# Fitting a minibinder to an HMA domain

The starting design is an 86-residue minibinder that lays its third and fourth helices against an HMA domain-containing protein from Alphaproteobacteria.

Target sequence: MSTVFDVEKMSCQNCVKHVTKAVQGVEPGAQVQVELSTGKVTVTPSPADPGAVAKAIQDAGYPAQVAG

Starting binder sequence: NHQQQFQHMSERAQREIRELYRRADRLPPKWRNSFYEFARDSFEMHEQEGLSDDQVIADMRSALESMEEVAAADAGAKAAAAAQNN

The predicted pose of the binder on its target:
């Protein structure tokens, strides 16, 4: 299973790198897929605490919410 | 001192980057440190992948604006929470 986050303001590949690092800091080894055109960040497997992941992305500098 | 990371770039680019650092210095430490890390990665991409001065600056400016937005939203949320407790 996967969890999707709506992440704003990502505009470049360095942004993707930063968001990926932030997610993996909370969930080591997680697979992170970023779709820049939609702002969707998909984390596989689903994190134990999706709120903590969203917070980590915000702390990296990007507005973020759990989707849906 | 951040100057070492971009002192080889054009004079114009150096001025723009110094302005971005000046703005970043006003952020809470969390986002200020995130900006420094972002900047370091951007300079590495410039060196290794041939990213132009203008692209580096654009990426850094965009990241800084996002961090400013997140920091402002956080401050507003804390102020709203404090107001409710009165």

On binder helix 3, K30, W31 and S34 meet the target's helical stretch from Q58 to A60, while E37, F38, D41, S42 and M45 face the target from C12 to K21. Binder helix 4 lies mostly across the target's loops at E8 to C12 and G61 to P63. All structures and outcomes here are computed predictions, untested by experiment.

## The surface around target Q58 to Y62

Does S34->I/S66->Y give better predicted affinity than the starting design has? No, far poorer. Binder S34 and S66 hydrogen-bond to the backbone of target A60 and G61, respectively, whereas the variant cannot be placed reliably. Larger side chains may not fit so near the target's backbone, though either edit could be responsible.

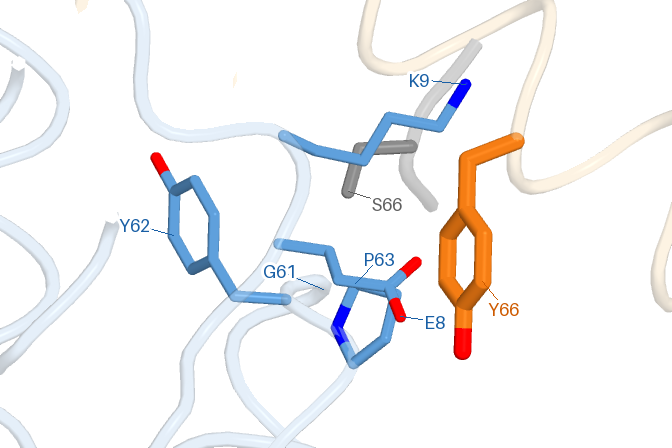
Binder edit S66->Y near target K9, G61 and Y62, with the old side chain gray, the new one orange and target residues blue. In every panel, a dashed line is a polar contact in that particular model; the text goes by what most predictions agree on, which may be fewer bonds.

Is the interaction likely to be reinforced by W31->K/F38->Y/S66->L? No, it is likely to be severely undermined. Binder W31 rests on target D59 and bonds to the backbone of Q58, while binder F38 nestles among target C12, N14, C15 and H18. No dependable arrangement emerges once these and binder S66 change, so the cause stays open.

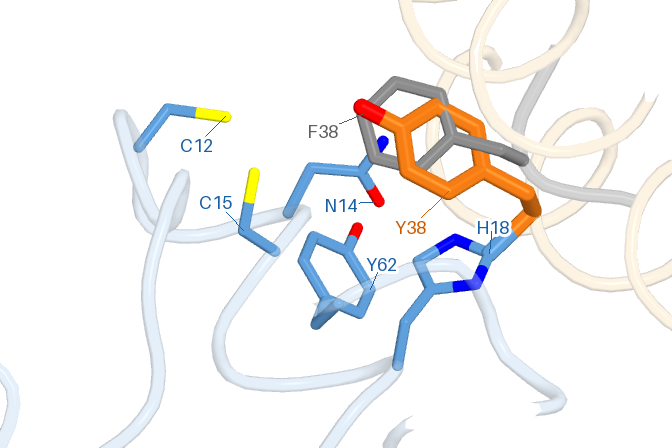
Binder edit F38->Y beside target C12, N14, C15 and H18.

Is the W31->F/S42->A/S66->A version predicted to be a better binder than the best design so far? No, a poorer one. Binder F31 still touches target D59, binder A42 grazes target N14, and binder A66 meets target K9. However, the original hydrogen bonds to target Q58, N14 and G61 are gone, and a new one from binder S34 to target H18 apparently cannot compensate.

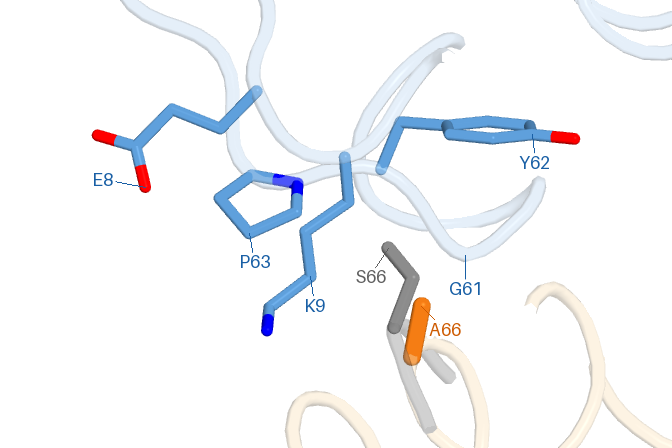
Binder edit S66->A beside target K9, G61 and Y62.

Does W31->E/E69->T improve the modelled affinity? No, it lowers it. Binder E31 gives up the bond to target Q58 and brings a negative charge near target D59, probably causing repulsion. Binder T69 avoids glutamate's like-charge pairing with target E8, but trades a salt bridge with target K9 for simple contact.

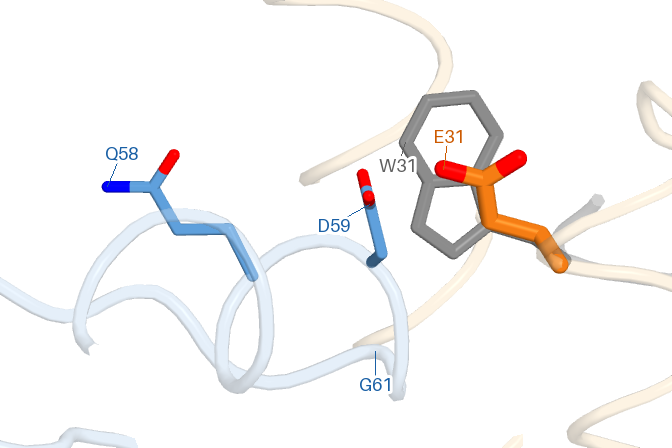
Binder edit W31->E beside target Q58, D59 and G61.

Is W31->F/E49->Q/M67->L likely to strengthen the interaction? No, it is expected to weaken it greatly. Beforehand, binder M67 lies against target G61, and binder E49 sits in a loop without lasting target contact. The variant has no trustworthy placement. Phenylalanine lacks tryptophan's ring NH for bonding to target Q58, which may contribute.

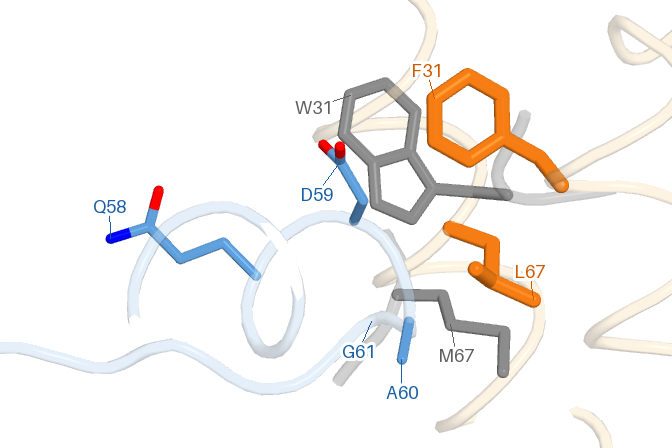
Binder edits M67->L/W31->F beside target Q58, D59, A60 and G61.

## Helix 4 and the target's loops

Is the S62->H/E69->A version expected to bind better than the best design so far? No, they are on par, and the starting design stays. Binder H62 exchanges serine's hydrogen bond to target S11 for one to the backbone of target K9, while still touching S11. Binder A69 sheds the salt bridge to target K9 along with the like charge near target E8. Gains and losses may cancel.

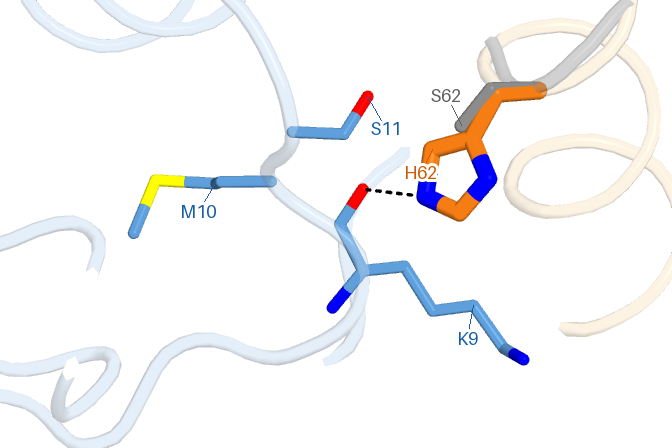
Binder edit S62->H beside target K9, M10 and S11.

Does E37->S/S66->N give better computed affinity? No, poorer. Binder S37 loses glutamate's salt bridge to target K21, and binder N66 bonds to the backbone of target K9 instead of G61. Binder W31, F38 and M67 also lose interactions with target Q58, C12 and G61, respectively, suggesting a shift across the interface.

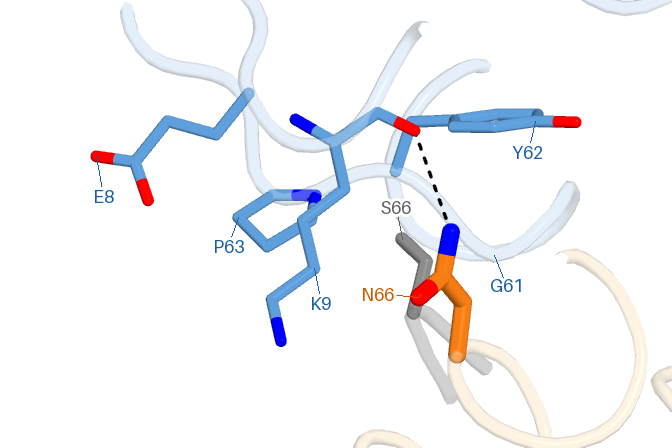
Binder edit S66->N beside target K9, G61 and Y62.

Is the interaction likely to be reinforced by S62->M/M67->R? Yes, it likely is, and both edits are carried forward. Binder M62 drops the bond to target S11 and leans on target K9. Binder R67 keeps contact with target G61 and adds a hydrogen bond to the backbone of target A60. Carbonyls at a helix end are natural partners for arginine, although this pair of edits does not isolate that effect. Elsewhere, binder W31 gains a bond to the backbone of target D59, while binder D41 loses its salt bridge to target K21.

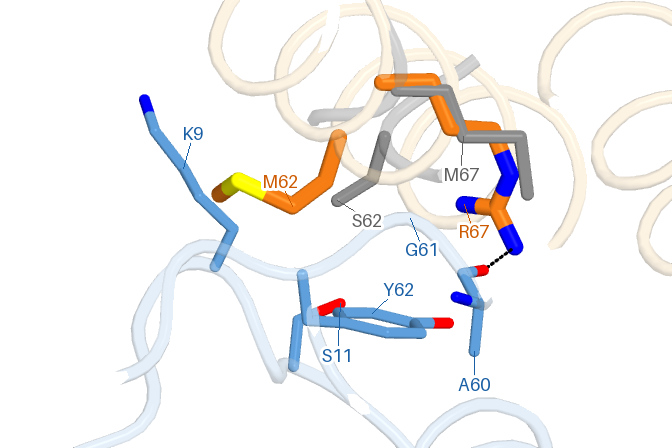
Binder edits M67->R/S62->M beside target K9, S11, A60 and G61.

Is the K30->R/R67->L version predicted to outperform the best design so far? No, it is a far poorer binder in the prediction. Binder K30 forms a salt bridge with target D59, and binder R67 bonds to target A60. The variant's position is uncertain, but leucine's side chain cannot donate that hydrogen bond. Arginine at 30 keeps the charge, yet its shape could also matter.

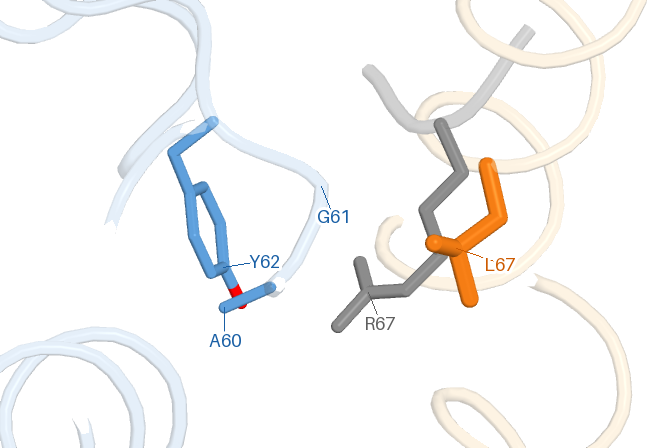
Binder edit R67->L beside target A60, G61 and Y62.

## The face formed by helices 3 and 4

Does E37->K/M45->Y raise the predicted affinity? No, it falls sharply. Binder E37 by now only brushes target H18 and K21, and its replacement finds no regular partner. Binder Y45 meets target Q13, where methionine met N14. Binder W31 loses its bonds to the target's backbone, and binder D41 its salt bridge to target K17. Lysine near this positive patch, or tyrosine's bulk, may displace helix 3.

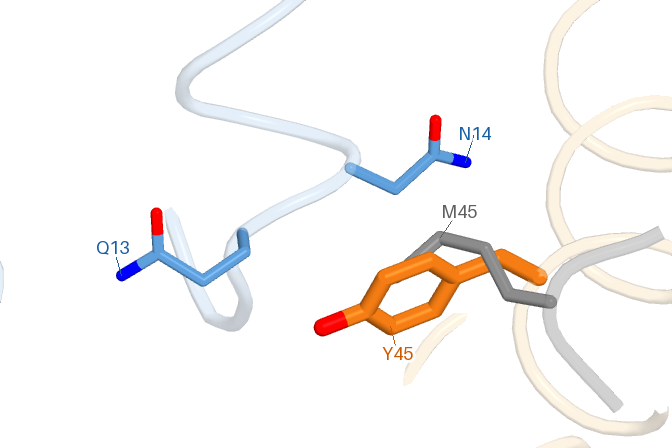
Binder edit M45->Y beside target Q13 and N14.

Is S66->E/R67->F/V70->Y likely to reinforce the interaction? No, it is likely to undermine it badly. Binder S66 and R67 bond to the backbone of target G61 and A60, while binder V70 fits against target Q58, Y62 and P63. The variant yields no credible complex, so lost hydrogen bonds and crowding are only plausible explanations.

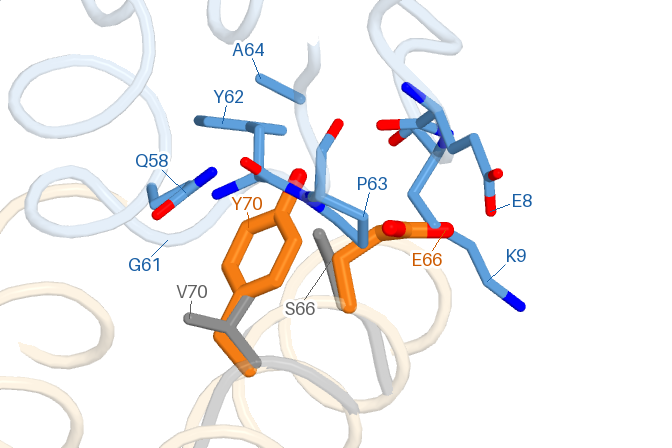
Binder edits V70->Y/S66->E, overlaid on the earlier design's pose, beside target K9, Q58, Y62 and P63.

Would the D41->Y/E69->K version be expected to bind better than the best design so far? No, much worse. Binder D41 pairs with target K17 and bonds to H18, while binder E69 pairs with target K9. Neither replacement can keep these salt bridges, which may explain why the variant finds no convincing placement.

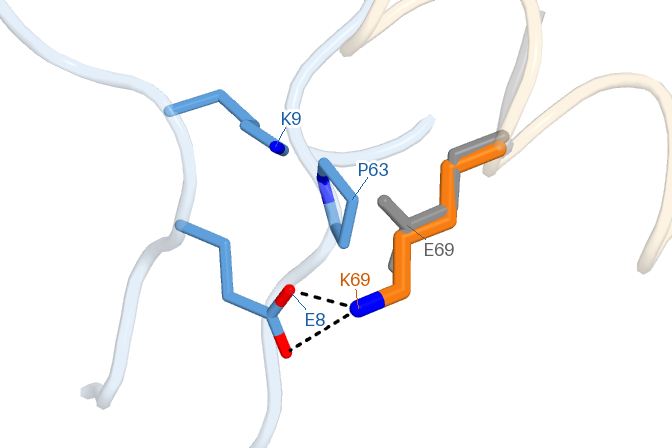
Binder edit E69->K beside target E8, K9 and P63.

Does D41->N/V70->K give better modelled affinity? No, far poorer. Asparagine removes the charge facing target K17, and lysine puts a long, charged chain where valine fits against target Y62 and P63. Either could hurt, but the new geometry is too uncertain to tell.

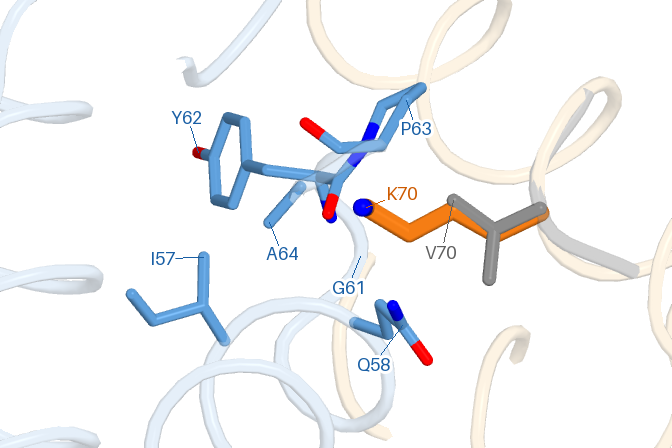
Binder edit V70->K, overlaid on the earlier design's pose, beside target Q58, Y62 and P63.

Is the interaction likely to gain from S34->W/S66->L/E69->D? No, it is likely to suffer greatly. The binder serines bonded to target A60 and G61 become bulky residues, and the acid reaching target K9 is shortened. No reliable complex results. As in the first trial, crowding at the serine positions is a reasonable guess.

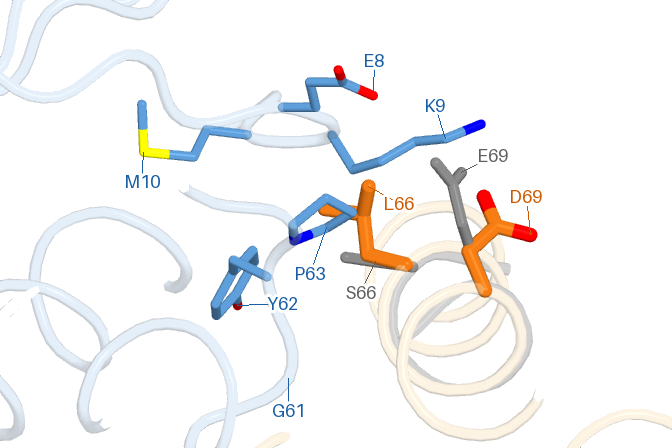
Binder edits S66->L/E69->D, overlaid on the earlier design's pose, beside target E8, K9, G61 and P63.

Is the S34->T/E49->Q/E69->I version predicted to be a better binder than the best design so far? Yes, and all three edits are kept. Binder T34 preserves the bond to the backbone of target A60 and adds close contact there. Binder I69 rests against target K9 and P63, giving up the salt bridge but also the like charge near target E8. Binder Q49 still has no lasting target contact. Snugger nonpolar contact and less repulsion may account for the shared gain.

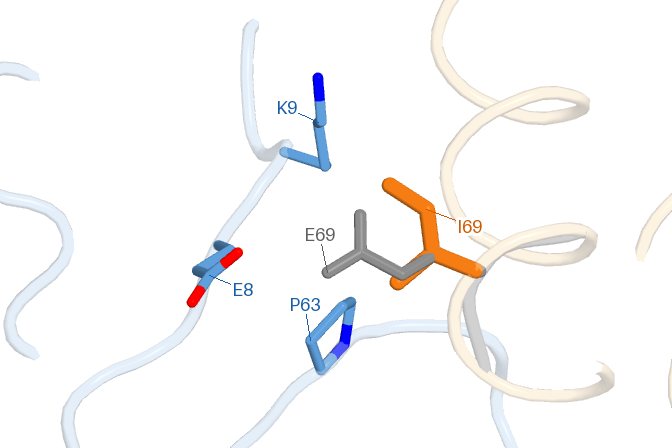
Binder edit E69->I beside target E8, K9 and P63.

## Helix 3 from target N14 to D59

Does S42->E/E47->R improve the computed affinity? Yes, and both edits are carried forward. Binder E42 hydrogen-bonds to target N14 as serine did, and binder position 47 has no consistent target contact before or after. Binder F38 loses its backbone bond to target N14 and its contact with H18, and binder M45 leaves target N14. These contacts do not explain the improvement.

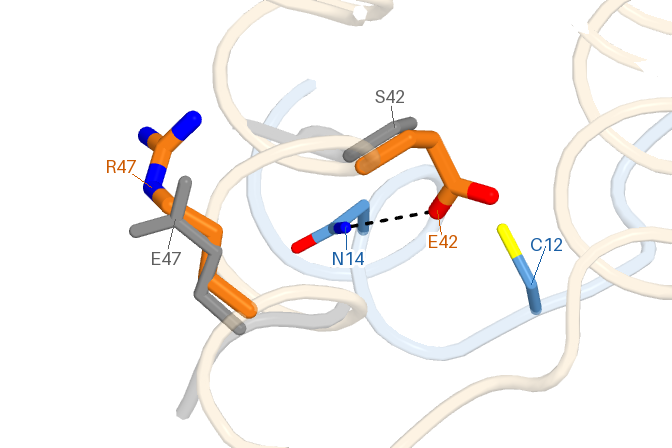
Binder edits S42->E/E47->R, shown with target C12 and N14.

Is the interaction likely to be reinforced by W31->F/E42->S? No, it is likely to be much weakened. Binder F31 stays against target D59 but cannot bond to the backbone there or at Q58, and binder T34 loses its bond to target A60. Binder S42 still bonds to target N14, and the earlier contacts of binder F38 and M45 return. Losing tryptophan's NH is a plausible cause, though the reversal at 42 may contribute.

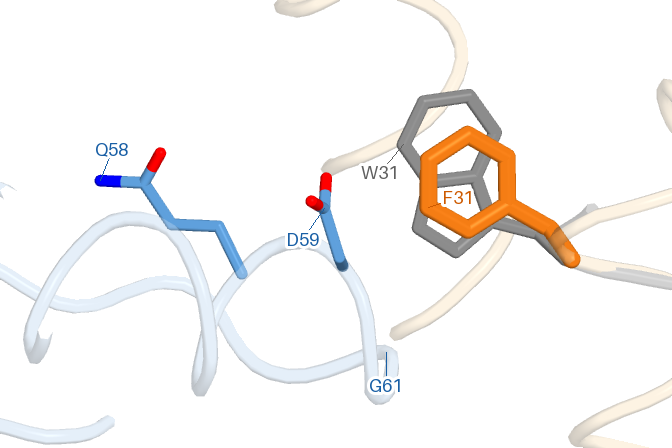
Binder edit W31->F beside target Q58, D59 and G61.

Is the T34->A/E42->S/M62->Q version expected to bind better than the best design so far? No, far worse. Binder A34 lacks the hydroxyl that bonded to target A60, and binder I69 slips off target P63. Binder S42 keeps the bond to target N14, while binder Q62 stays on target K9 and adds a bond to S11. That addition, and another from binder R67 to target Y62, seem unable to offset the losses.

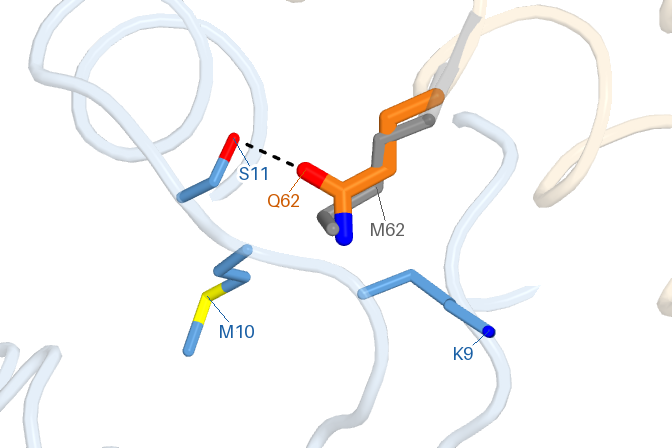
Binder edit M62->Q beside target K9, M10 and S11.

Does K30->S/W31->Y/D59->N give the binder better predicted affinity? No, poorer. Binder S30 loses the salt bridge to target D59, and binder Y31 touches that residue without reproducing tryptophan's hydrogen bonds. The binder's own residue 59 contacts target C12 before and after, so the losses on helix 3 seem the likelier cause.

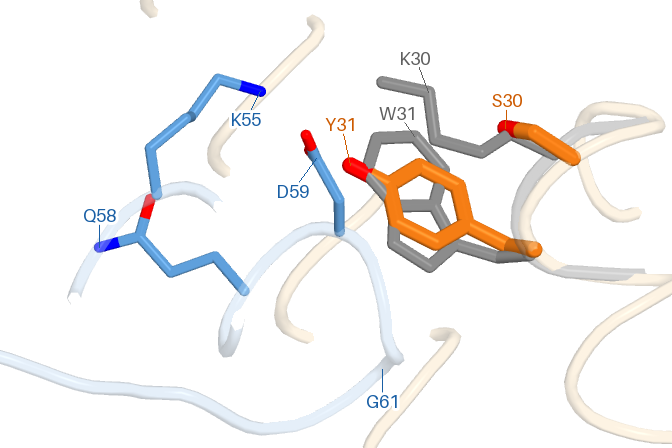
Binder edits W31->Y/K30->S beside target K55, Q58 and D59.

## The whole interface

The best design overall carries S34->T/S42->E/E47->R/E49->Q/S62->M/M67->R/E69->I. It is predicted to bind far better than the start, and its interface is modelled with confidence.

Final binder sequence: NHQQQFQHMSERAQREIRELYRRADRLPPKWRNTFYEFARDEFEMHRQQGLSDDQVIADMRMALESREIVAAADAGAKAAAAAQNN

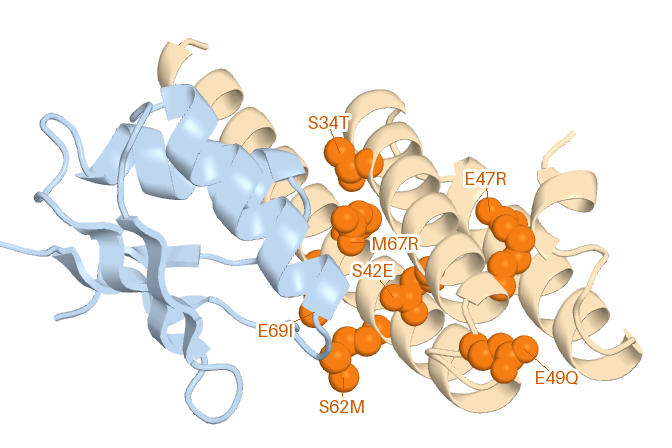
The final complex, with the target pale blue, the binder pale orange and side chains that differ from the start as orange spheres.

The predictions favor hydrogen-bond donors along the target's backbone from Q58 to G61: tryptophan at binder position 31, threonine or serine at 34, serine at 66 and arginine at 67. Around these, they favor nonpolar contact from binder F38 at target C12 and C15, binder M62 at target K9 and S11, and binder I69 and V70 at target P63. Binder K30 and D41 supply opposite charges for target D59 and K17, while binder E42, favored together with R47, bonds to target N14.

Because every trial combines edits, these preferences are inferences. With that caution, the predictions argue against other aromatic rings or charged residues at binder position 31, bulky side chains at 34, 66 and 70, purely nonpolar ones at 34, 66 and 67, and removing the charges at 30 and 41.